Client: Which part of the target does this binder cover? The target is a bacterial Activator of Hsp90 ATPase homologue 1/2-like C-terminal domain-containing protein.

Target: MAASETTAQEFTVTRTFNAPRDAVWKAWTEREALEEWWGPKGCAIEVEQLDVSPGGIFHYSMGMPDGSKWWGIFHYVEVVKPERIVFVNSFSNESGDITRAPFSETWPKEIGNVVTFHEEGNKTRLELRGRPINVSAEEQAMFESMFGSMSQGFGGTFDQLDDYLATQK

Starting binder: SNDDDVALVFAFFLLLGDGPFNKSAEELEDYYEEMEQMLEEMEERGASEKKLEALRQLMRILAAIIEQKQQ

Computed backbone of the complex, before any changes:
């Protein structure tokens, strides 16, 4: 039997936050929250435009420690308050056009994300599922090769979300 | 050239999230040395100037983080 060579894998991460679901939802959907927790620590996140609704965007800059500035954008597909957000995540330019990552020709240009928020007592379990969109086999393989690194990165980002939520008691 | 892209994406993810700031300056210096070796290897393989400059930018970002932690 020939090996299945094109079974696409999706990235997944799950994290439980010590906060009610509405609080975690607000942290994902409000400008002030996103500027505090979304980017890497030590980077200044500035929201250029935020419209958390189907067809809306989250366009932001990330001031890097070396003085350079990087840009990113979400395109929202589905927003079902307070339980699910679906968006496409990309690097961008300052004008909000989707671009490839500045450091890779094979990192996927568009990564679809489904984020779900589940009440568990007075806490919230968040699940994020990521899968690249409209990609070659090479781009899919690059994405899959980085699952470990992405888990570590989201672990750090979600630690910042924990810290933020603690300040919002 | 795919090997170069893998290295660059890996280096990028090392800089994301809270990871660098949860590491000691010494640990980050070890990563910087690894990136220096990576840069030398990419030069030997004839990697494009665009890829070399991307790695140099990531190294400058890491150096800035290291400097901040030492102050």
């Amino acid at each position: 039997m020939a090996a299945s060579e094109t079974t696409a894998q999706e990235f997944t991460v799950t994290r439980t936050f010590n906060a009610p679901r509405d609080a975690v939802w607000k942290a994902w959907t409000e400008r002030e929250a996103l500027e505090e927790w979304w980017g890497p620590k030590g980077c200044a996140i500035e929201v250029e435009q935020l419209d958390v609704s189907p067809g809306g965007i989250f366009h932001y800059s990330m001031g890097m420690p070396d003085g350079s500035k990087w840009w990113g954008i979400f395109h929202y597909v589905e927003v079902v308050k307070p339980e699910r957000i679906v968006f496409v995540n990309s690097f961008s330019n300052e004008s909000g056009d989707i671009t490839r990552a500045p450091f890779s020709e094979t990192w996927p240009k568009e990564i679809g994300n489904v984020v779900t928020f589940h009440e568990e007592g007075n806490k919230t379990r968040l699940e994020l599922r990521g899968r690249p969109i409209n990609v070659s086999a090479e781009e899919q393989a690059m994405f899959e090769s980085m699952f470990g690194s992405m888990s570590q990165g989201f672990g750090g980002t979600f630690d910042q979300l924990d810290d933020y939520l603690a300040t919002q008691k | 050239s795919n090997d170069d892209d893998v290295a660059l994406v890996f280096a990028f993810f090392l800089l994301l999230g809270d990871g660098p700031f949860n590491k000691s300056a010494e640990e980050l210096e070890d990563y910087y040395e690894e990136m220096e070796q990576m840069l030398e290897e990419m030069e030997e393989r004839g990697a494009s100037e665009k890829k070399l400059e991307a790695l140099r930018q990531l190294m400058r970002i890491l150096a800035a983080i290291i400097e901040q932690k030492q102050q």

Consultant: It covers a patch of helix, strand and loop. Binder helix 1 lies across target Phe103, Trp107 and Met146, helix 2 reaches target Lys41 and Asp159, and helix 4 sits by target Pro65, Asp66 and Trp70. All structures and binding changes here are computed, not measured.

Client: Would you expect p.Leu15Lys/p.Ile65Ser to help the binder engage the target?

Consultant: No, it is predicted to hinder engagement severely. Binder Ile65 rests on target Pro65, while Leu15 has no stable partner. The variant has no reliable modelled placement, so lost hydrophobic packing is only a guess.

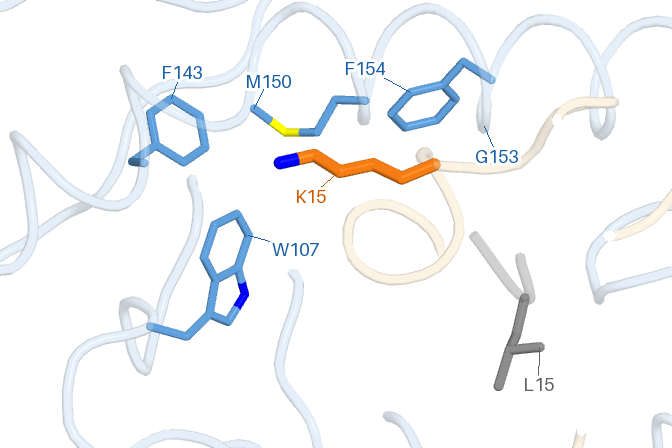
Binder p.Leu15Lys is laid onto the earlier design's pose, old side chain gray and new orange, with target Trp107, Met150 and Phe154 in blue. Dashes in these pictures mark polar contacts in a single prediction; only those that persist from model to model count as bonds in the text.

Client: Is p.Gly17Ser/p.Phe21Tyr a better binder than the running best?

Consultant: Yes, it is predicted to be better, and both swaps carry forward. Binder loop residue Ser17 grazes target Gln152 as well as Gly153, and Tyr21 in helix 2 keeps an aromatic ring against target Lys41. Binder Leu58 leaves target Trp70. These contacts do not clearly explain the gain.

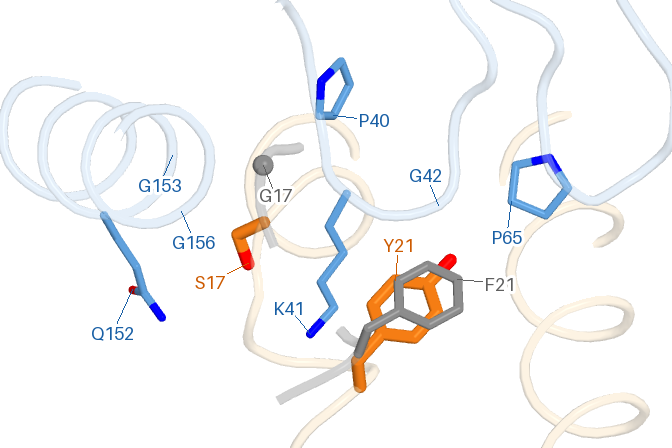
Binder p.Gly17Ser/p.Phe21Tyr appears with target Lys41, Gln152 and Gly153.

Client: Should p.Asp5Gln/p.Ala64Gly be considered a gain-of-binding variant?

Consultant: No, the predicted loss is large. Binder Asp5, early in helix 1, hydrogen-bonds to target Thr106 and the backbone of Glu105 and Thr106. Gln5 bonds to target Ser104 and Glu105 but loses Thr106. Binder Gly64 gives up alanine's packing on target Pro65 and Asp66, and may loosen helix 4.

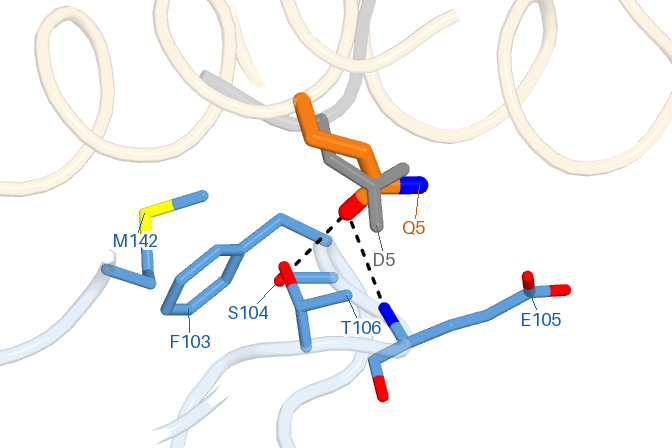
Binder p.Asp5Gln appears with target Ser104, Glu105 and Thr106.

Client: With p.Asp5Gln/p.Leu14Tyr, is binding tightened or loosened?

Consultant: Seemingly neither, in the prediction, so the running best stays. Here binder Gln5 keeps the bonds to target Thr106, which may explain the tolerance. Binder position 14, in helix 1, has no lasting target contact with either side chain.

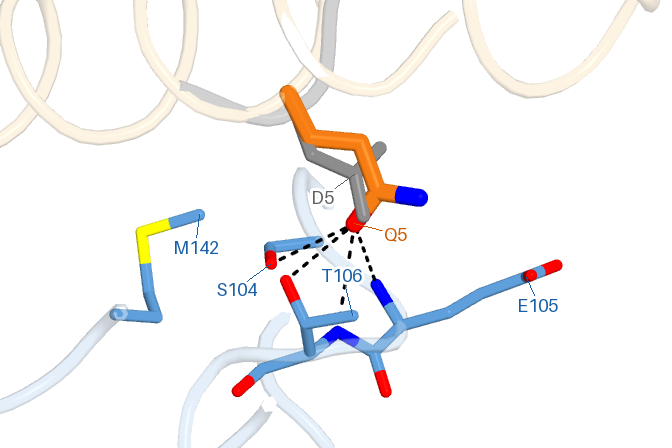
Binder p.Asp5Gln is shown beside target Ser104, Glu105 and Thr106.

Client: Would p.Asp5Gln/p.Gln68Lys hold the target more firmly?

Consultant: No, less firmly, the model says. Binder Gln5 again loses target Thr106, and binder Leu8 slips off target Phe103. Binder residue 68 only brushes target Pro65 either way, so I suspect the changes around helix 1.

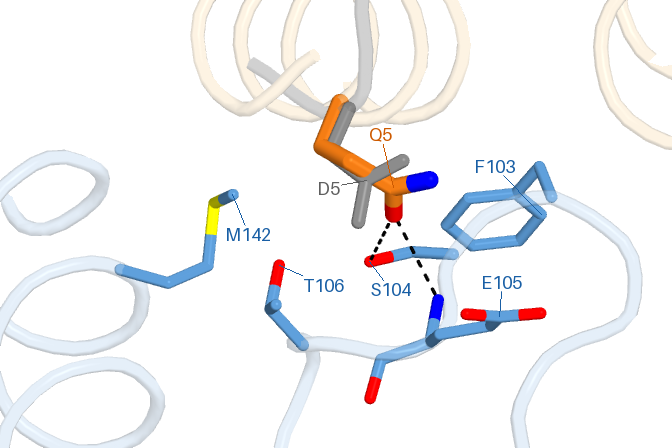
Binder p.Asp5Gln is drawn with target Phe103, Ser104 and Thr106.

Client: Should p.Phe10Asp/p.Gln57Glu help engagement?

Consultant: No, it is expected to hinder it. Binder Asp10 still meets target Met146 and adds a hydrogen bond to target Ser149. In helix 4, binder Glu57 trades glutamine's bonds with target Asp66 and Ser68 for one with Trp70. Glutamate lacks the amide's hydrogen donor and may repel that aspartate, though either swap could be responsible.

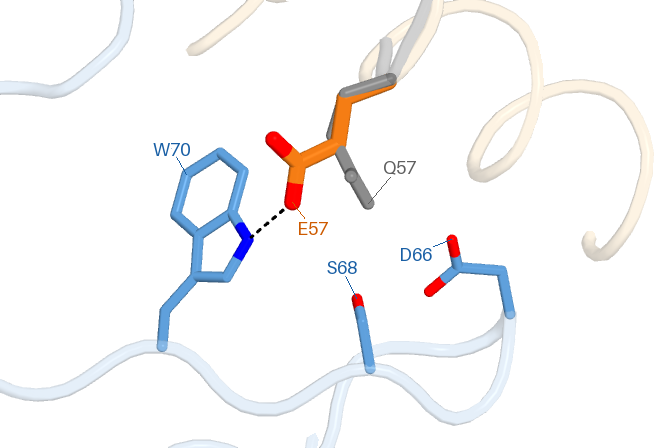
Binder p.Gln57Glu appears with target Asp66, Ser68 and Trp70.

Client: Does p.Asp18Glu/p.Ala64Glu improve on the running best?

Consultant: No, it is a poorer predicted binder. Binder residue 18, in helix 2, stays against target Gly156 and near the like-charged Asp159. Binder Glu64 brings a new negative charge against target Asp66, plausibly a cost, and binder Gln57 loses its bond to that aspartate.

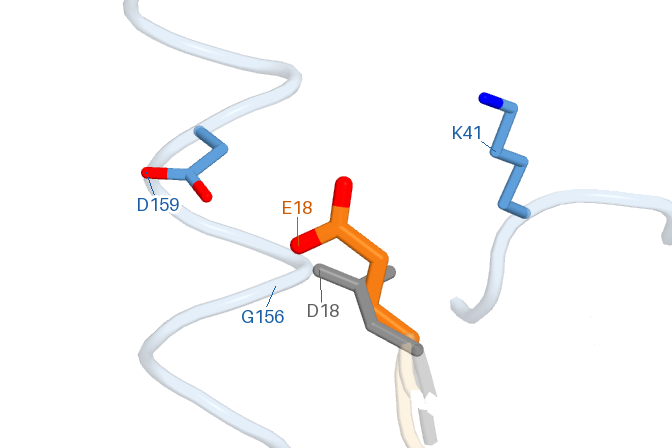
Binder p.Asp18Glu appears with target Lys41, Gly156 and Asp159.

Client: Does p.Val6Lys/p.Gly19Glu count as a gain of binding?

Consultant: Yes, it gains predicted binding and becomes the running best. Binder Lys6 keeps valine's contact with target Met142, as lysine's long hydrocarbon stem allows. In helix 2, binder Glu19 packs and hydrogen-bonds with target Gln152, which glycine only skims. Either swap could contribute.

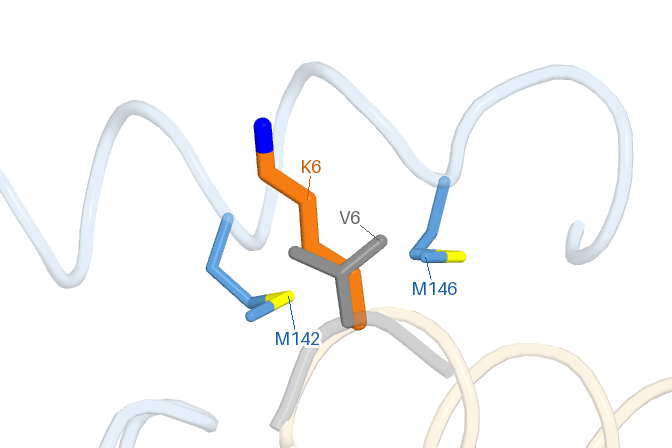
Binder p.Val6Lys appears with target Met142 and Met146.

Client: Does p.Asp5Gln/p.Ala54Gly tighten or loosen binding?

Consultant: It loosens it, by the look of the model. Binder Gln5 drops the bonds to target Thr106. Binder Gly54, in helix 4, lacks the methyl group that alanine sets against target Phe103. Both changes thin the contact with one target loop.

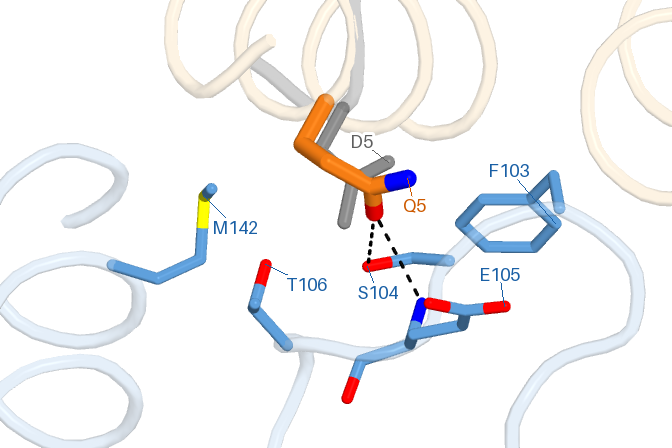
Binder p.Asp5Gln sits beside target Ser104, Glu105 and Thr106.

Client: Would the grip be firmer with p.Phe13Tyr/p.Ser17Thr?

Consultant: No, the predicted grip is weaker. Binder Tyr13 keeps phenylalanine's partners, target Trp107, Met146, Ser149 and Met150, but its hydroxyl may not suit that largely oily pocket. Binder Thr17 settles against target Gln152, while binder Glu19 loses its packing there.

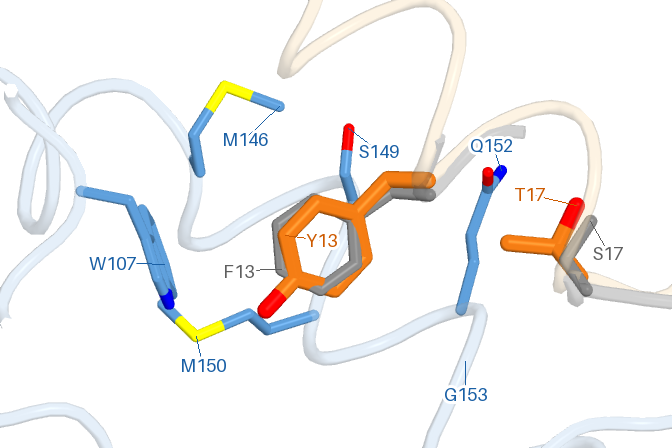
Binder p.Phe13Tyr/p.Ser17Thr appears with target Trp107, Met146, Met150 and Gln152.

Client: Would you expect p.Phe10Lys/p.Gln68Lys to help?

Consultant: Yes, it should help according to the model, and both swaps join the running best. Binder Lys10 replaces the ring against target Met146, while Lys68 loses glutamine's faint contact with target Pro65. Binder Lys6, Leu16 and Ser17 gain packing on target Met146, Gly153 and Gln152 respectively, though other helix 1 contacts go. That helix may be settling differently, but neither swap is tested alone.

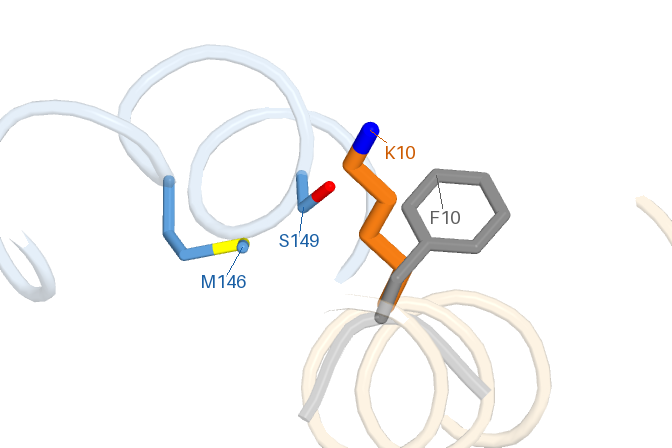
Binder p.Phe10Lys appears with target Met146 and Ser149.

Client: Is p.Ser17Glu/p.Leu58Glu the better binder?

Consultant: No, it is predicted to be far poorer. Binder Glu17 moves from target Gln152 to a backbone hydrogen bond with Gly153. Binder Leu58, in helix 4, lies against target Trp70 in the running best, and Glu58 loses that contact. Putting a charge among aromatic rings is a likely cost.

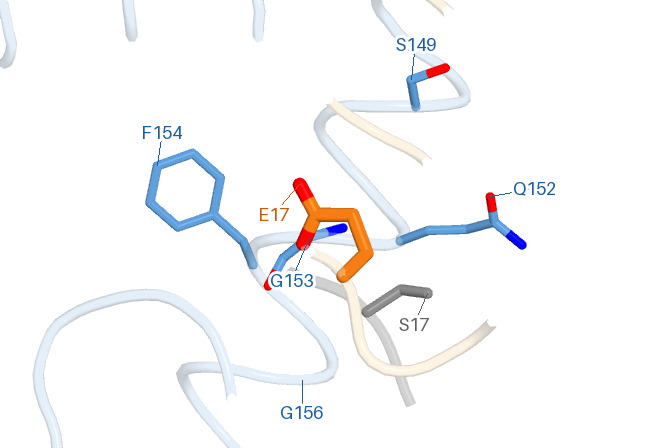
Binder p.Ser17Glu appears with target Gln152 and Gly153.

Client: On this running best, is p.Asp5Gln/p.Ala64Gly a gain-of-binding variant?

Consultant: No, it again loses much predicted binding. Binder Gln5 lets go of target Thr106, and binder Leu8 of target Phe103. Binder Ala64 has no consistent target contact by now, so any cost of glycine may come from a less stable helix.

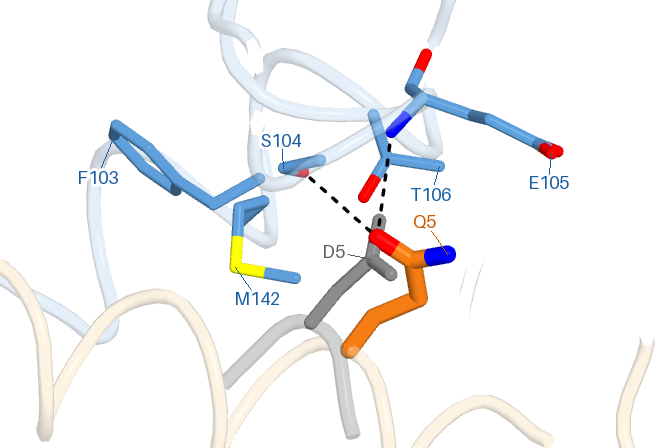
Binder p.Asp5Gln is shown with target Phe103, Glu105 and Thr106.

Client: With p.Leu8Met/p.Asp18Phe, is binding tighter or looser?

Consultant: Looser, as modelled. Binder Met8 stays on target Phe103. Binder Phe18 removes the charge clash with target Asp159 and also meets Lys41 and Gly156. However, binder Leu16 and Ser17 lose target Gly153 and Gln152, so the ring may displace its neighbours.

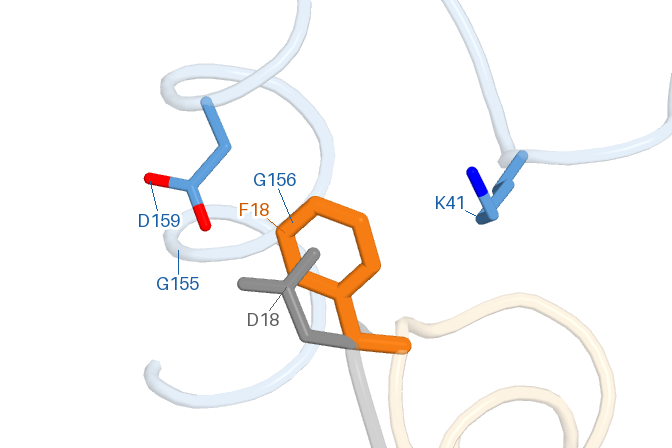
Binder p.Asp18Phe appears with target Lys41, Gly156 and Asp159.

Client: Would p.Leu8Ile/p.Lys50Met hold on more firmly?

Consultant: No, less firmly in the prediction. Binder Ile8 still touches target Phe103, and residue 50, in helix 4, shifts from target Pro102 to Glu105. Binder Asp5 loses its bonds to target Ser104 and the Glu105 backbone, suggesting that one or both swaps disturb this anchor.

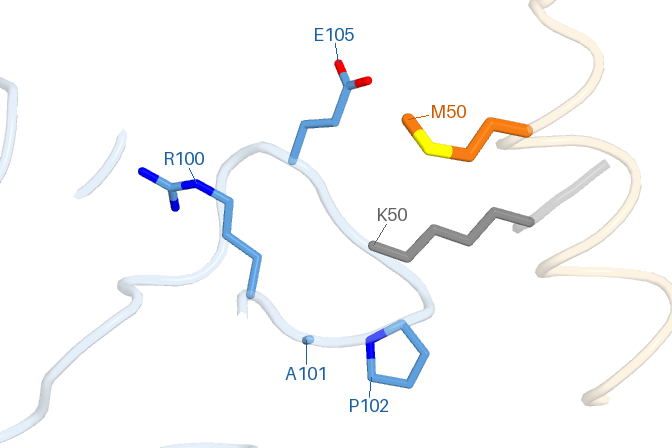
Binder p.Lys50Met appears with target Pro102 and Glu105.

Client: Should p.Lys10Leu/p.Asp18Tyr aid engagement?

Consultant: No, it is predicted to hinder it greatly. Binder Leu10 keeps target Met146, and Tyr18 leaves target Asp159 for Lys41, Gly156 and Gln160. As with phenylalanine there, binder Leu16 and Ser17 lose target Gly153 and Gln152. The contacts do not explain why this loss is larger.

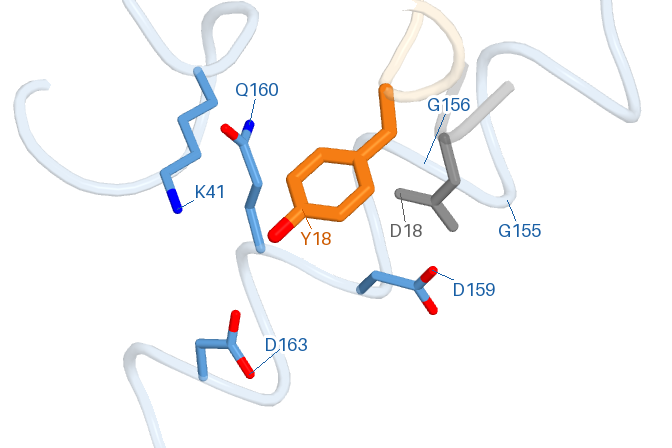
Binder p.Asp18Tyr appears with target Lys41, Gly156, Asp159 and Gln160.

Client: Does p.Leu16Ala/p.Ser17Ala beat the running best?

Consultant: No, its predicted binding is poorer. Binder Ala16, at the end of helix 1, keeps target Pro40 and gains a backbone bond with Lys41, but loses Gly153. Binder Ala17 stays on target Gln152. Leucine's bulk may be needed to span the gap.

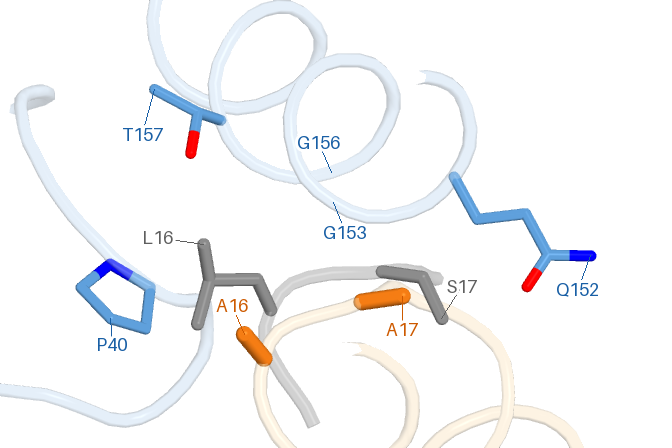
Binder p.Leu16Ala/p.Ser17Ala appears with target Pro40, Gln152 and Gly153.

Client: Is p.Asp5Tyr/p.Phe13Leu a gain for binding?

Consultant: No, it is a heavy predicted loss. Binder Tyr5 leans on target Ser104 and Glu105 with none of aspartate's hydrogen bonds. Binder Leu13 touches target Met146 and Ser149 but no longer reaches Trp107 or Met150. A polar anchor and a hydrophobic one change together, so their shares are unknown.

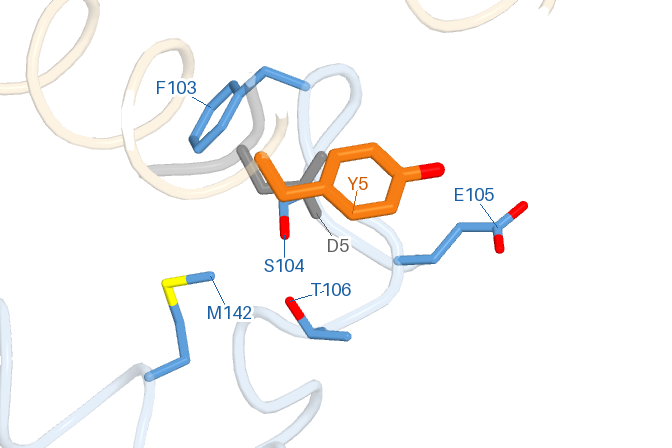
Binder p.Asp5Tyr appears with target Ser104, Glu105 and Thr106.

Client: Does p.Arg60Gln/p.Ala64Ser tighten or loosen binding?

Consultant: Seemingly neither, as computed, and it is not carried forward. Binder Gln60, in helix 4, keeps target Pro65 but loses arginine's salt bridge to Asp66. Binder Ser64, like alanine, has no regular partner. Binder Gln57 exchanges its bond to target Asp66 for one to Trp70, which may compensate.

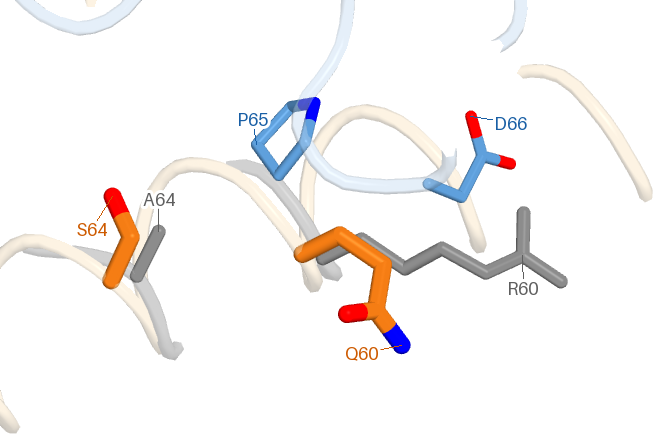
Binder p.Arg60Gln/p.Ala64Ser appears with target Pro65 and Asp66.

Client: Which design is best overall?

Consultant: The one carrying p.Val6Lys/p.Phe10Lys/p.Gly17Ser/p.Gly19Glu/p.Phe21Tyr/p.Gln68Lys. It is predicted to bind far better than the start, with a confidently modelled interface.

Final binder: SNDDDKALVKAFFLLLSDEPYNKSAEELEDYYEEMEQMLEEMEERGASEKKLEALRQLMRILAAIIEKKQQ

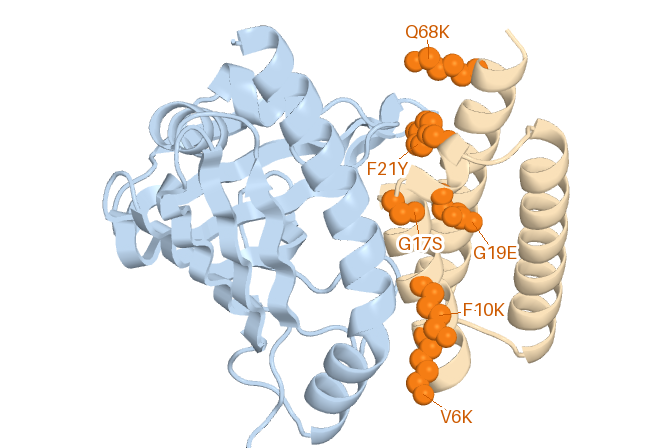
The final complex shows the target in pale blue and the binder in pale orange, with side chains that differ from the start as orange spheres.

Client: So what does this target want from a binder?

Consultant: The predictions favor a hydrophobic core with polar edges, though paired swaps leave individual credit uncertain. In binder helix 1, Leu8, Val9 and Phe12 cover target Phe103, Phe13 reaches target Trp107 and Met150, and Leu16 spans target Pro40 and Gly153. Binder Asp5 bonds to the target's Ser104 to Thr106 loop; glutamine breaks even only in the variant that keeps Thr106. Lysines at binder positions 6 and 10 suit the edge by target Met142 and Met146.

In binder helix 4, they favor Ala54, Leu58 and Ile61 for packing, and the neutral amide of Gln57 beside target Asp66 and Ser68. The salt bridge from binder Arg60 looks dispensable. Binder Ser17 and Glu19 offer polar groups near target Gln152, and Tyr21 lays a ring on target Lys41.

On the binder, the predictions argue against aromatic rings at 5 or 18, tyrosine or leucine at 13, a shortened side chain at 16, glycine at 54 or 64, and new acids at 57, 58 or 64.